The target is a YbaK/EbsC family protein from Streptomyces.

Target sequence: MALWVGMGKMGQVLNWLPLDDARDLVAQPVYERLTSSLDGEELRTVEVAEIDVDYAAGDALCEHYGVPWEDAANCLLISAVRGPVTFYAACLMRPGSRSDLNGAVRRFLGARQVKMMSRDQALELSAMEYGSITAVGLPKEWRVLVDSGFESSRSMVMGSGLLRSKLRISMDSFCKATGGEFVPGLTRA

Starting minibinder sequence: MYSDEDYDIVDEILQIAQTEGPDLTLDGNTVNVSPPGKPEKITKTYELTDKQRELYIIMYKELMK

Folding the sequences together gives this model.
Amino acid sequence: MALWVGMGKMGQVLNWLPLDDARDLVAQPVYERLTSSLDGEELRTVEVAEIDVDYAAGDALCEHYGVPWEDAANCLLISAVRGPVTFYAACLMRPGSRSDLNGAVRRFLGARQVKMMSRDQALELSAMEYGSITAVGLPKEWRVLVDSGFESSRSMVMGSGLLRSKLRISMDSFCKATGGEFVPGLTRA
Amino acid sequence: MYSDEDYDIVDEILQIAQTEGPDLTLDGNTVNVSPPGKPEKITKTYELTDKQRELYIIMYKELMK
């Protein structure tokens, strides 16, 4: 209330709501996965905050809203080829880092080729808004690869599938909902 | 043809665009990164060699298909 008037250049504080109070703020596949994968106690700890889309990018989110960098996660969708088979995965990494697609990612997946998923393919297969695609709610057969630096994080702040909000979820609940696999060396400088 | 370094810099630019959603504009050999809808507020630039620019155009088109 009065405190923000005297602060000037400080970023905004996010208003974290329980998922049950904010179901319209997450994409339908995200909501469905959370409710099908987590029990009631776990679900009560999942939170959603509306954001200004101008600050949705991971580093802008950290700078503007004060989200700890070690909790923020970006999601990259990829396609991979092994023999005659094409399959899909998501890579989660901290803002400002990049996944090592031709190295660590390709080796971990046993793939001959790995590339970023095209915009049209990502939109079609995820049913999420471009720029807020997230690992929660992707088809169950997709692999979810997580930068191993996240093993020490208690929670993650990530896309909700909609540009206007962010999801906050415990690491344990995230892994339960997604089957996330921690990969050492996933990212490169 | 294209070196590992060429792929690395182009890949970095395109991963940021896909995961974080900034606007990218190519001006000559410079890629400008700006917040969505605010092209005048350039936050970062990448200076590309001619080969890197060529690769960027190819990979950007494929990504935005």
């Amino acid at each position: 209330m009065a405190l923000w008037v005297g602060m000037g250049k400080m970023g905004q504080v996010l208003n974290w709501l329980p998922l049950d109070d904010a179901r319209d703020l997450v994409a339908q596949p995200v909501y469905e996965r959370l409710t099908s994968s987590l029990d009631g106690e776990e679900l009560r700890t999942v939170e959603v905050a509306e954001i200004d889309v101008d600050y949705a990018a991971g580093d802008a989110l950290c700078e503007h809203y004060g989200v700890p960098w070690e909790d923020a996660a970006n999601c990259l969708l990829i396609s991979a080829v092994r023999g005659p088979v094409t399959f899909y995965a998501a890579c989660l990494m901290r803002p400002g880092s990049r996944s090592d697609l031709n190295g660590a990612v390709r080796r971990f997946l046993g793939a001959r080729q790995v590339k970023m998923m095209s915009r049209d393919q990502a939109l079609e297969l995820s049913a999420m808004e471009y720029g807020s695609i997230t690992a929660v709610g992707l088809p169950k057969e997709w692999r979810v690869l997580v930068d191993s630096g996240f093993e020490s994080s208690r929670s993650m702040v990530m896309g909700s599938g909609l540009l206007r909000s962010k999801l906050r979820i415990s690491m344990d609940s995230f892994c339960k909902a997604t089957g996330g696999e921690f990969v050492p060396g996933l990212t490169r400088a | 043809m294209y070196s590992d370094e060429d792929y690395d810099i182009v890949d970095e630019i395109l991963q940021i665009a896909q995961t974080e959603g900034p606007d990218l504009t190519l001006d000559g050999n410079t890629v400008n990164v700006s917040p969505p809808g605010k092209p005048e507020k350039i936050t970062k630039t990448y200076e590309l060699t001619d080969k890197q620019r060529e690769l960027y155009i190819i990979m950007y088109k494929e990504l935005m298909k």

All structures and outcomes described here come from computation, not from laboratory measurement.

The first trial makes three substitutions in the binder: Q to I at position 18, T to I at position 19 and K to Y at position 65. On the first helix, Q18 rests against target L76 and Y130 and hydrogen-bonds to the backbone of M117, while T19 lies on target N74, C75 and L76. The terminal K65 shares a backbone hydrogen bond with target D120. The combination is expected to hurt, so the starting sequence remains the working design. I19 adds contact with target M93, but I18 keeps only L76 and Y65 loses the bond to D120. The lost hydrogen bonds may outweigh the extra packing.

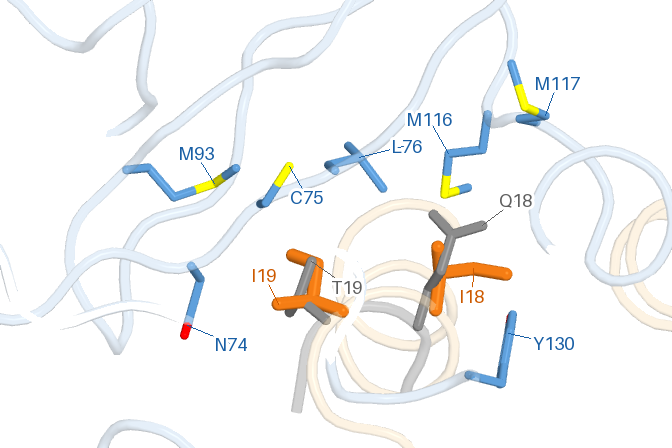
Q to I at position 18 and T to I at position 19 near target L76, M93, M117 and Y130, with old side chains in gray, new ones in orange and target residues in blue. Throughout, dashed lines are the polar contacts of just the one model drawn; some don't hold up in repeat predictions, and the text doesn't count them.

Trial 2 changes M to E at position 64, where the second helix leans on target R119. Predicted binding is about the same, and the substitution is dropped. E64 only grazes target R119 and D120, forming no salt bridge with the arginine.

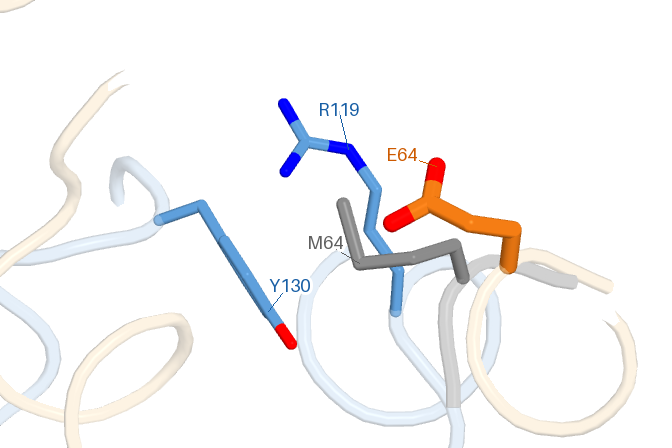
M to E at position 64, beside target R119 and Y130.

Next door, binder L63 touches target M116 and shares a backbone hydrogen bond with R119. Trial 3, L to D at position 63, is expected to make little difference, so leucine stays. D63 keeps both interactions, perhaps because a bond between backbones needs no particular side chain.

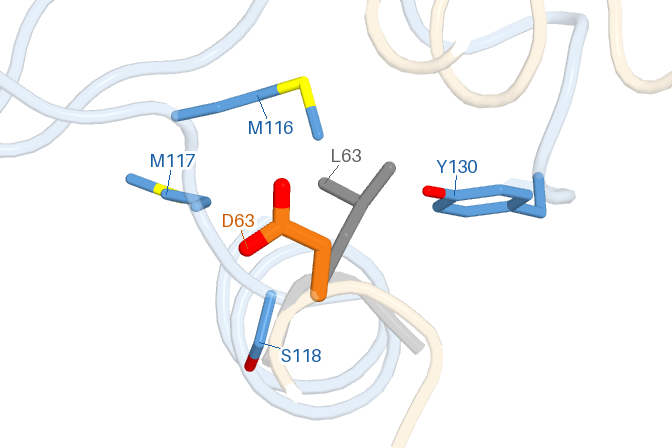
L to D at position 63, with target M116, M117, S118 and Y130.

Trial 4 substitutes I to K at position 9, a first-helix site that just brushes target R98. This is expected to help, and K9 enters the working design. The lysine has no stable contact with the target, so the contacts do not explain the gain.

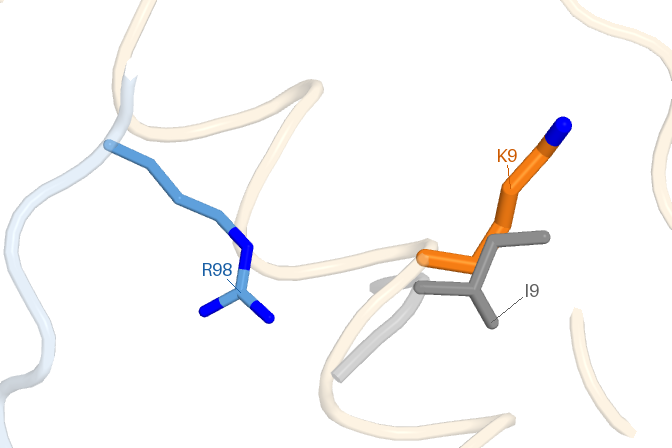
I to K at position 9, near target R98.

In trial 5, A to L at position 17 enlarges a residue at the edge of target Y130. The prediction hardly moves, and alanine is retained. L17 only skims target Y130 and G131, suggesting that the added bulk finds little surface to cover.

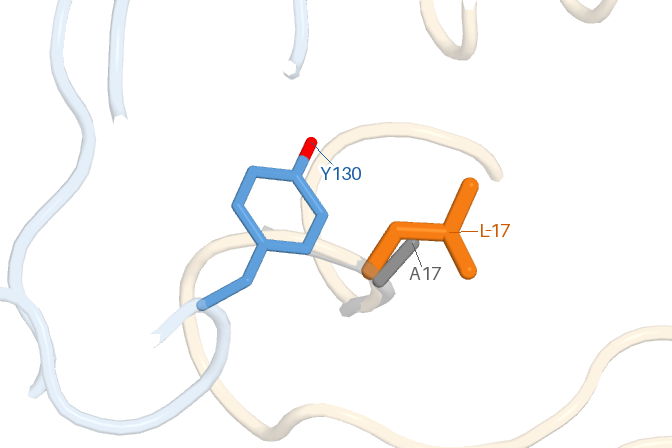
A to L at position 17, beside target Y130.

Trial 6 pairs K to L at position 38 with K to R at position 65. The loop residue K38 forms a salt bridge with target D54, and K65 has its backbone bond to D120. The pair is expected to be neutral and is not adopted. R65 preserves the backbone bond. L38 gives up the salt bridge, although a new one between binder K44 and target D59 may compensate.

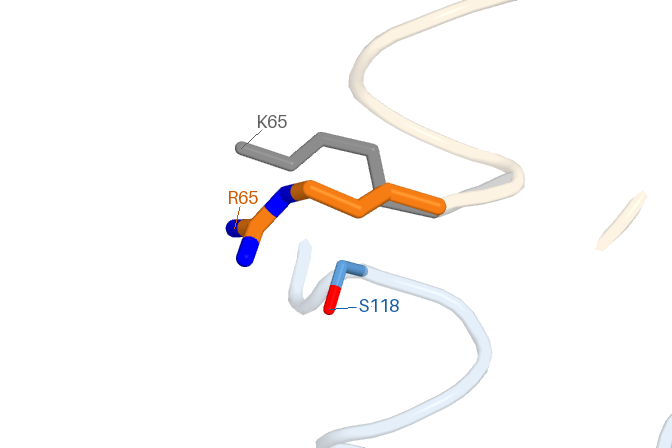
K to R at position 65, near target S118.

Trial 7 tries Q to N at position 18. In the working design, Q18 contacts target L76, L77 and Y130 and hydrogen-bonds to the backbones of L77, M117 and G131. Little change in binding is expected, and glutamine stays. The shorter N18 retains just the L76 contact and the M117 bond, which suggests that an amide able to reach that backbone supplies much of what this site needs.

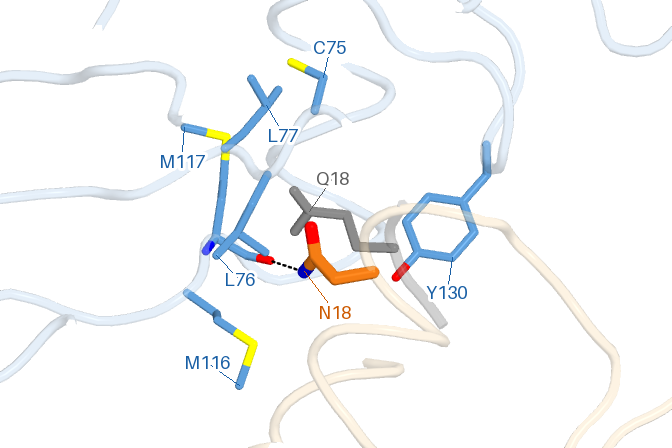
Q to N at position 18, among target L76, L77, M117 and Y130.

Trial 8 makes L to R at position 63, returning to the leucine beside target M116 and R119. The substitution is expected to hurt and is discarded. R63 keeps the leucine's contacts, but binder M64 loses its packing against target R119. A long, positive side chain may sit poorly near that arginine.

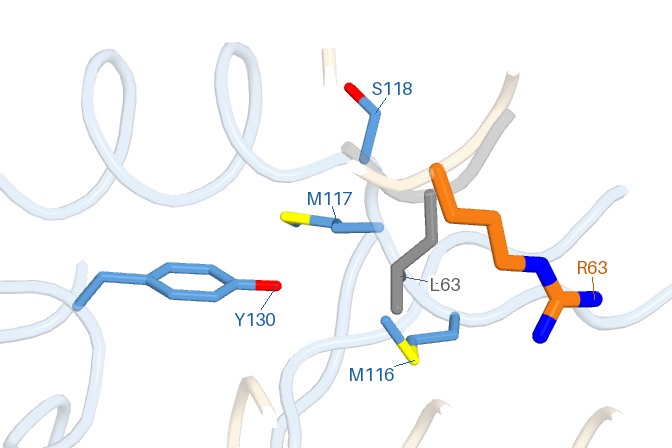
L to R at position 63, with target M116, M117, S118 and Y130.

Trial 9 combines A to L at position 17 with E to A at position 20. A17 lightly touches target Y130, while E20 lies against target A57 and hydrogen-bonds to N74. Together they are expected to hurt, and neither is kept. L17 now settles on Y130, and A20 keeps A57 but loses the hydrogen bond. Since L17 alone is neutral in the same working design, removing the glutamate is the likelier cause.

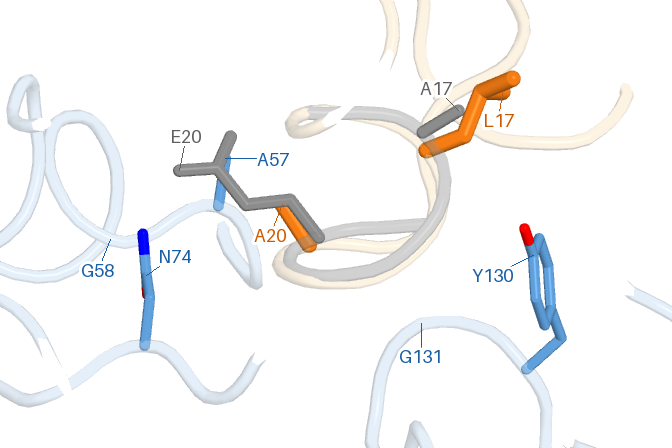
E to A at position 20 and A to L at position 17, near target A57, N74 and Y130.

Trial 10 brings D to S at position 8, L to D at position 14 and K to S at position 41. D8 touches target R98 and forms a salt bridge with R188, L14 grazes target M116, and K41 pairs with target D54. This set is expected to hurt badly and is rejected. No reliable bound arrangement emerges, so there are no new contacts to read. Removing salt bridges could be responsible, as could placing a charge where leucine may support the binder's fold.

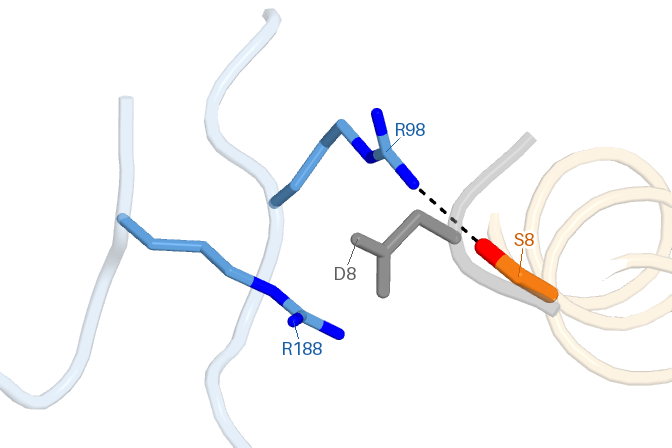
D to S at position 8, with target R98 and R188.

Trial 11 makes D to E at position 8, A to W at position 17 and K to E at position 61. D8 engages target R98 and R188, A17 borders target Y130, and K61 has no lasting target contact. The changes are expected to hurt, leaving the working design as it is. E8 keeps the salt bridge but leaves R98, W17 lies on Y130, and binder Q18 and M64 lose packing against target L77 and Y130, respectively. Tryptophan may crowd its neighbours, though its effect is not isolated.

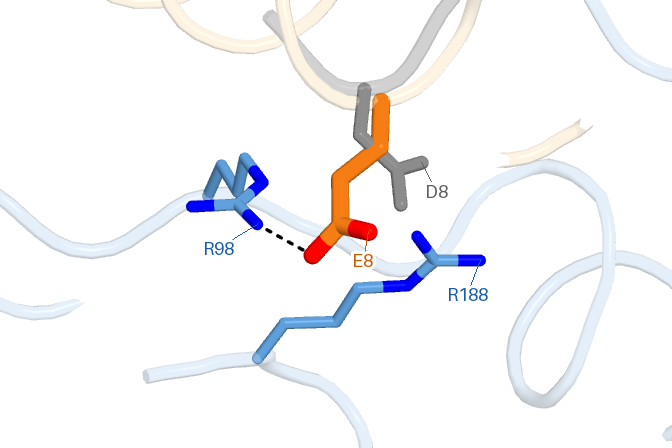
D to E at position 8, with target R98 and R188.

Trial 12 changes P to R at position 36, a loop site with no stable target contact. It is expected neither to help nor to hurt, and proline remains. R36 reaches target Y130, G131 and L163 only lightly, and any benefit may be offset by the loss of the salt bridge between binder K41 and target D54.

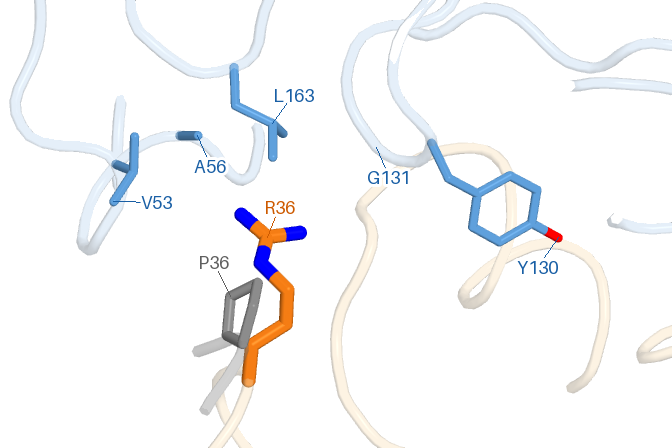
P to R at position 36, near target Y130, G131 and L163.

In trial 13, L to M at position 63 accompanies K to Y at position 65. The old residues bond to the backbones of target R119 and D120, and L63 also touches target M116. The pair is expected to hurt and is set aside. M63 preserves the leucine's contacts, whereas Y65 again loses the D120 bond. That loss is a plausible cause, but methionine may contribute.

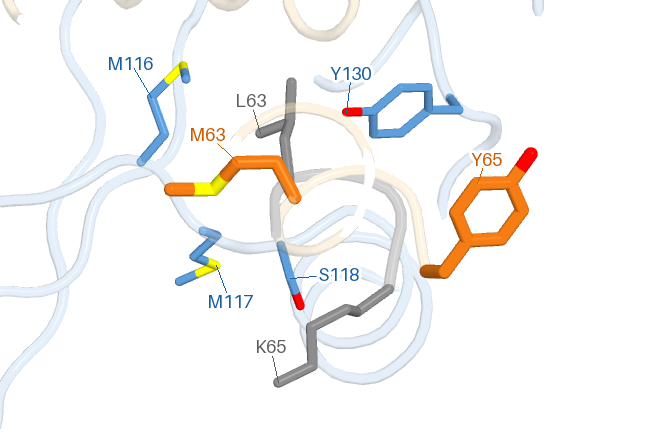
L to M at position 63 and K to Y at position 65, near target M116, S118 and Y130.

Trial 14 substitutes E to V at position 12, E to M at position 20 and E to Y at position 62. E12 rests on target R98, E20 meets target A57 and N74, and E62 brushes target S118. Replacing these glutamates is expected to hurt, so all are retained. V12 still touches R98, M20 packs against A57 and N74 without a hydrogen bond, and Y62 bonds to target K115. Elsewhere, binder Q15, M64 and K65 lose interactions with target R98, R119 and D120, respectively, which may cost more than the new bond provides.

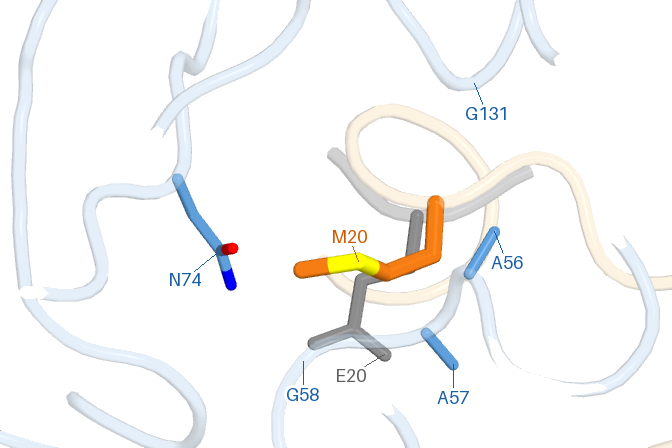
E to M at position 20, near target A57, G58 and N74.

Trial 15 introduces T to F at position 19, G to S at position 21 and P to Y at position 35. T19 sits on target N74 and L76, G21 skims target Y130 and G131, and P35 touches target D54. The set is expected to help, and all three join the working design. F19 spreads across target N74, C75, L76 and M93, S21 meets Y130, and Y35 meets A57. Broader packing seems to outweigh the loss of binder E20's bond to N74 and of the salt bridges to D54, though no single substitution can take the credit.

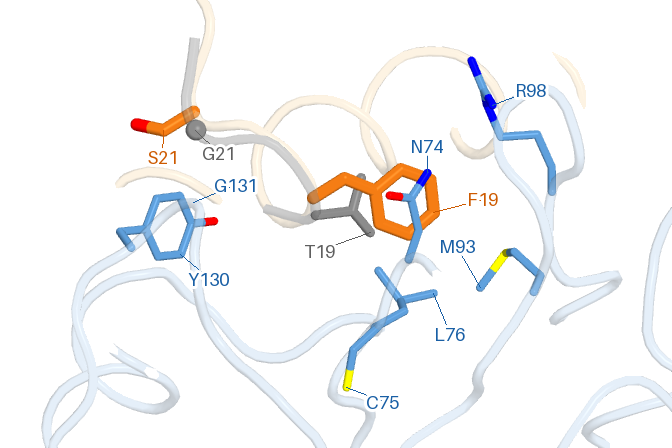
T to F at position 19 and G to S at position 21, among target N74, C75, L76, M93 and Y130.

Trial 16 makes Q to L at position 15, E to L at position 20 and K to W at position 38. Q15 nestles against target L76, R98 and M116 and bonds to the S99 backbone. E20 touches target A57 and now bonds to the G58 backbone, while K38 touches target D54 and bonds to Y55. These substitutions are expected to hurt severely, and none is kept. The binder can no longer be placed with confidence, possibly because the hydrophobic replacements cannot reproduce those hydrogen bonds.

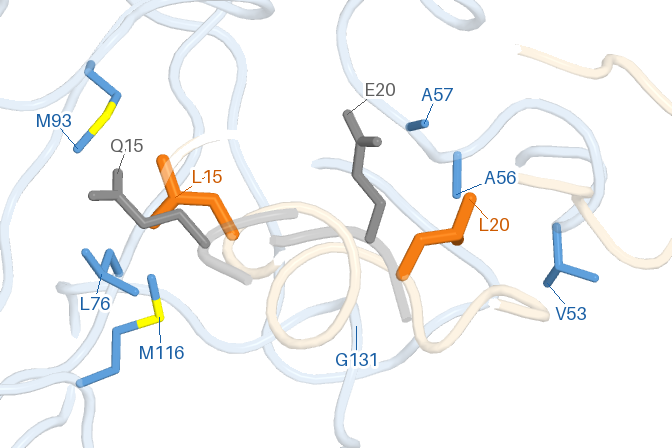
Q to L at position 15 and E to L at position 20, near target A57, L76, M93 and M116.

Trial 17 couples Q to I at position 18 with F to T at position 19. Q18 bonds to the backbones of target L77 and M117, and F19 covers the target patch around L76 and M93. The result is expected to hurt, so Q18 and F19 stay. I18 touches only L76, and T19 only N74 and L76. Isoleucine has no side-chain hydrogen bonds to offer and threonine covers less surface, so either could account for the decline.

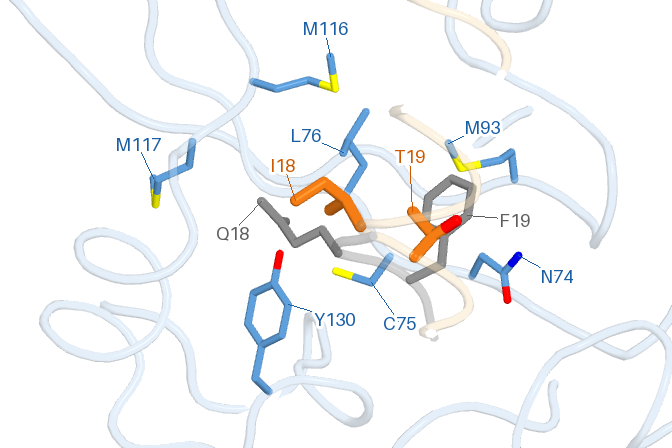
Q to I at position 18 and F to T at position 19, near target N74, L76, M93 and M117.

Trial 18 makes Y to P at position 35 and P to R at position 36. Y35 lies on target A57, while P36 has no persistent partner. The pair is expected to help and is carried forward. P35 makes no stable contact, R36 packs against target L163, binder K38 regains its salt bridge with target D54, and binder Q18 adds target M116. Because R36 is neutral in trial 12, its value may depend on the surrounding substitutions, or the restored proline may supply part of the gain.

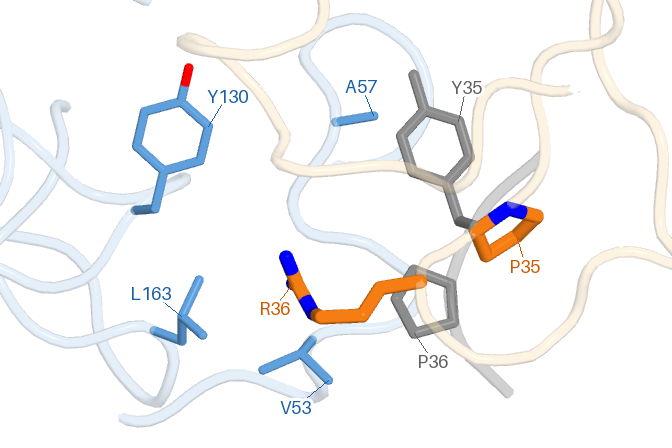
P to R at position 36 and Y to P at position 35, near target V53, A57, Y130 and L163.

This working design is the best overall and is predicted to bind far better than the start, with a confidently modelled interface. It carries I to K at position 9, T to F at position 19, G to S at position 21 and P to R at position 36.

Final sequence: MYSDEDYDKVDEILQIAQFESPDLTLDGNTVNVSPRGKPEKITKTYELTDKQRELYIIMYKELMK

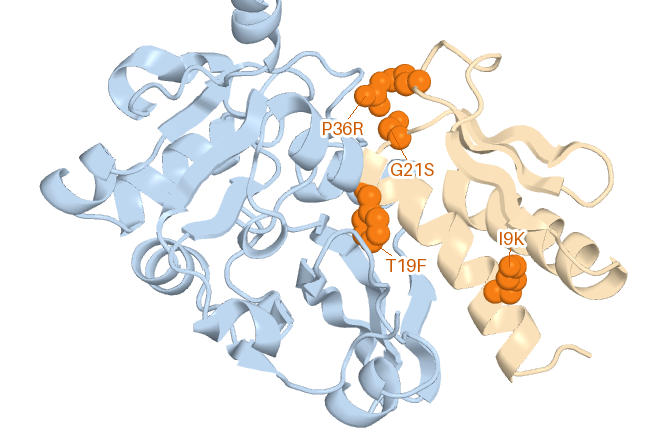
The whole final complex, with the target in pale blue, the binder in pale orange and side chains that differ from the start as orange spheres.

For this target, the predictions favor a first helix that combines packing with hydrogen bonds to the target's backbone. That means amides at binder positions 15 and 18, reaching target S99 and M117, and a large aromatic residue at 19 over target L76 and M93, accompanied by serine at 21 against target Y130. They also favor keeping the acidic binder residues D8, E12 and E20, which face target R188, R98 and A57, and using lysine at 9, for reasons the contacts leave open.

Beyond that helix, the favored binder has R36 against target L163, K38 paired with target D54 (a bridge that appears replaceable), and backbone bonds from positions 63 and 65 to target R119 and D120. The predictions argue against arginine at 63 and, on the evidence of combined substitutions, against isoleucine at 18 and tyrosine at 65. Above all, they discourage stripping out several polar contacts at once, a feature shared by the largest predicted losses.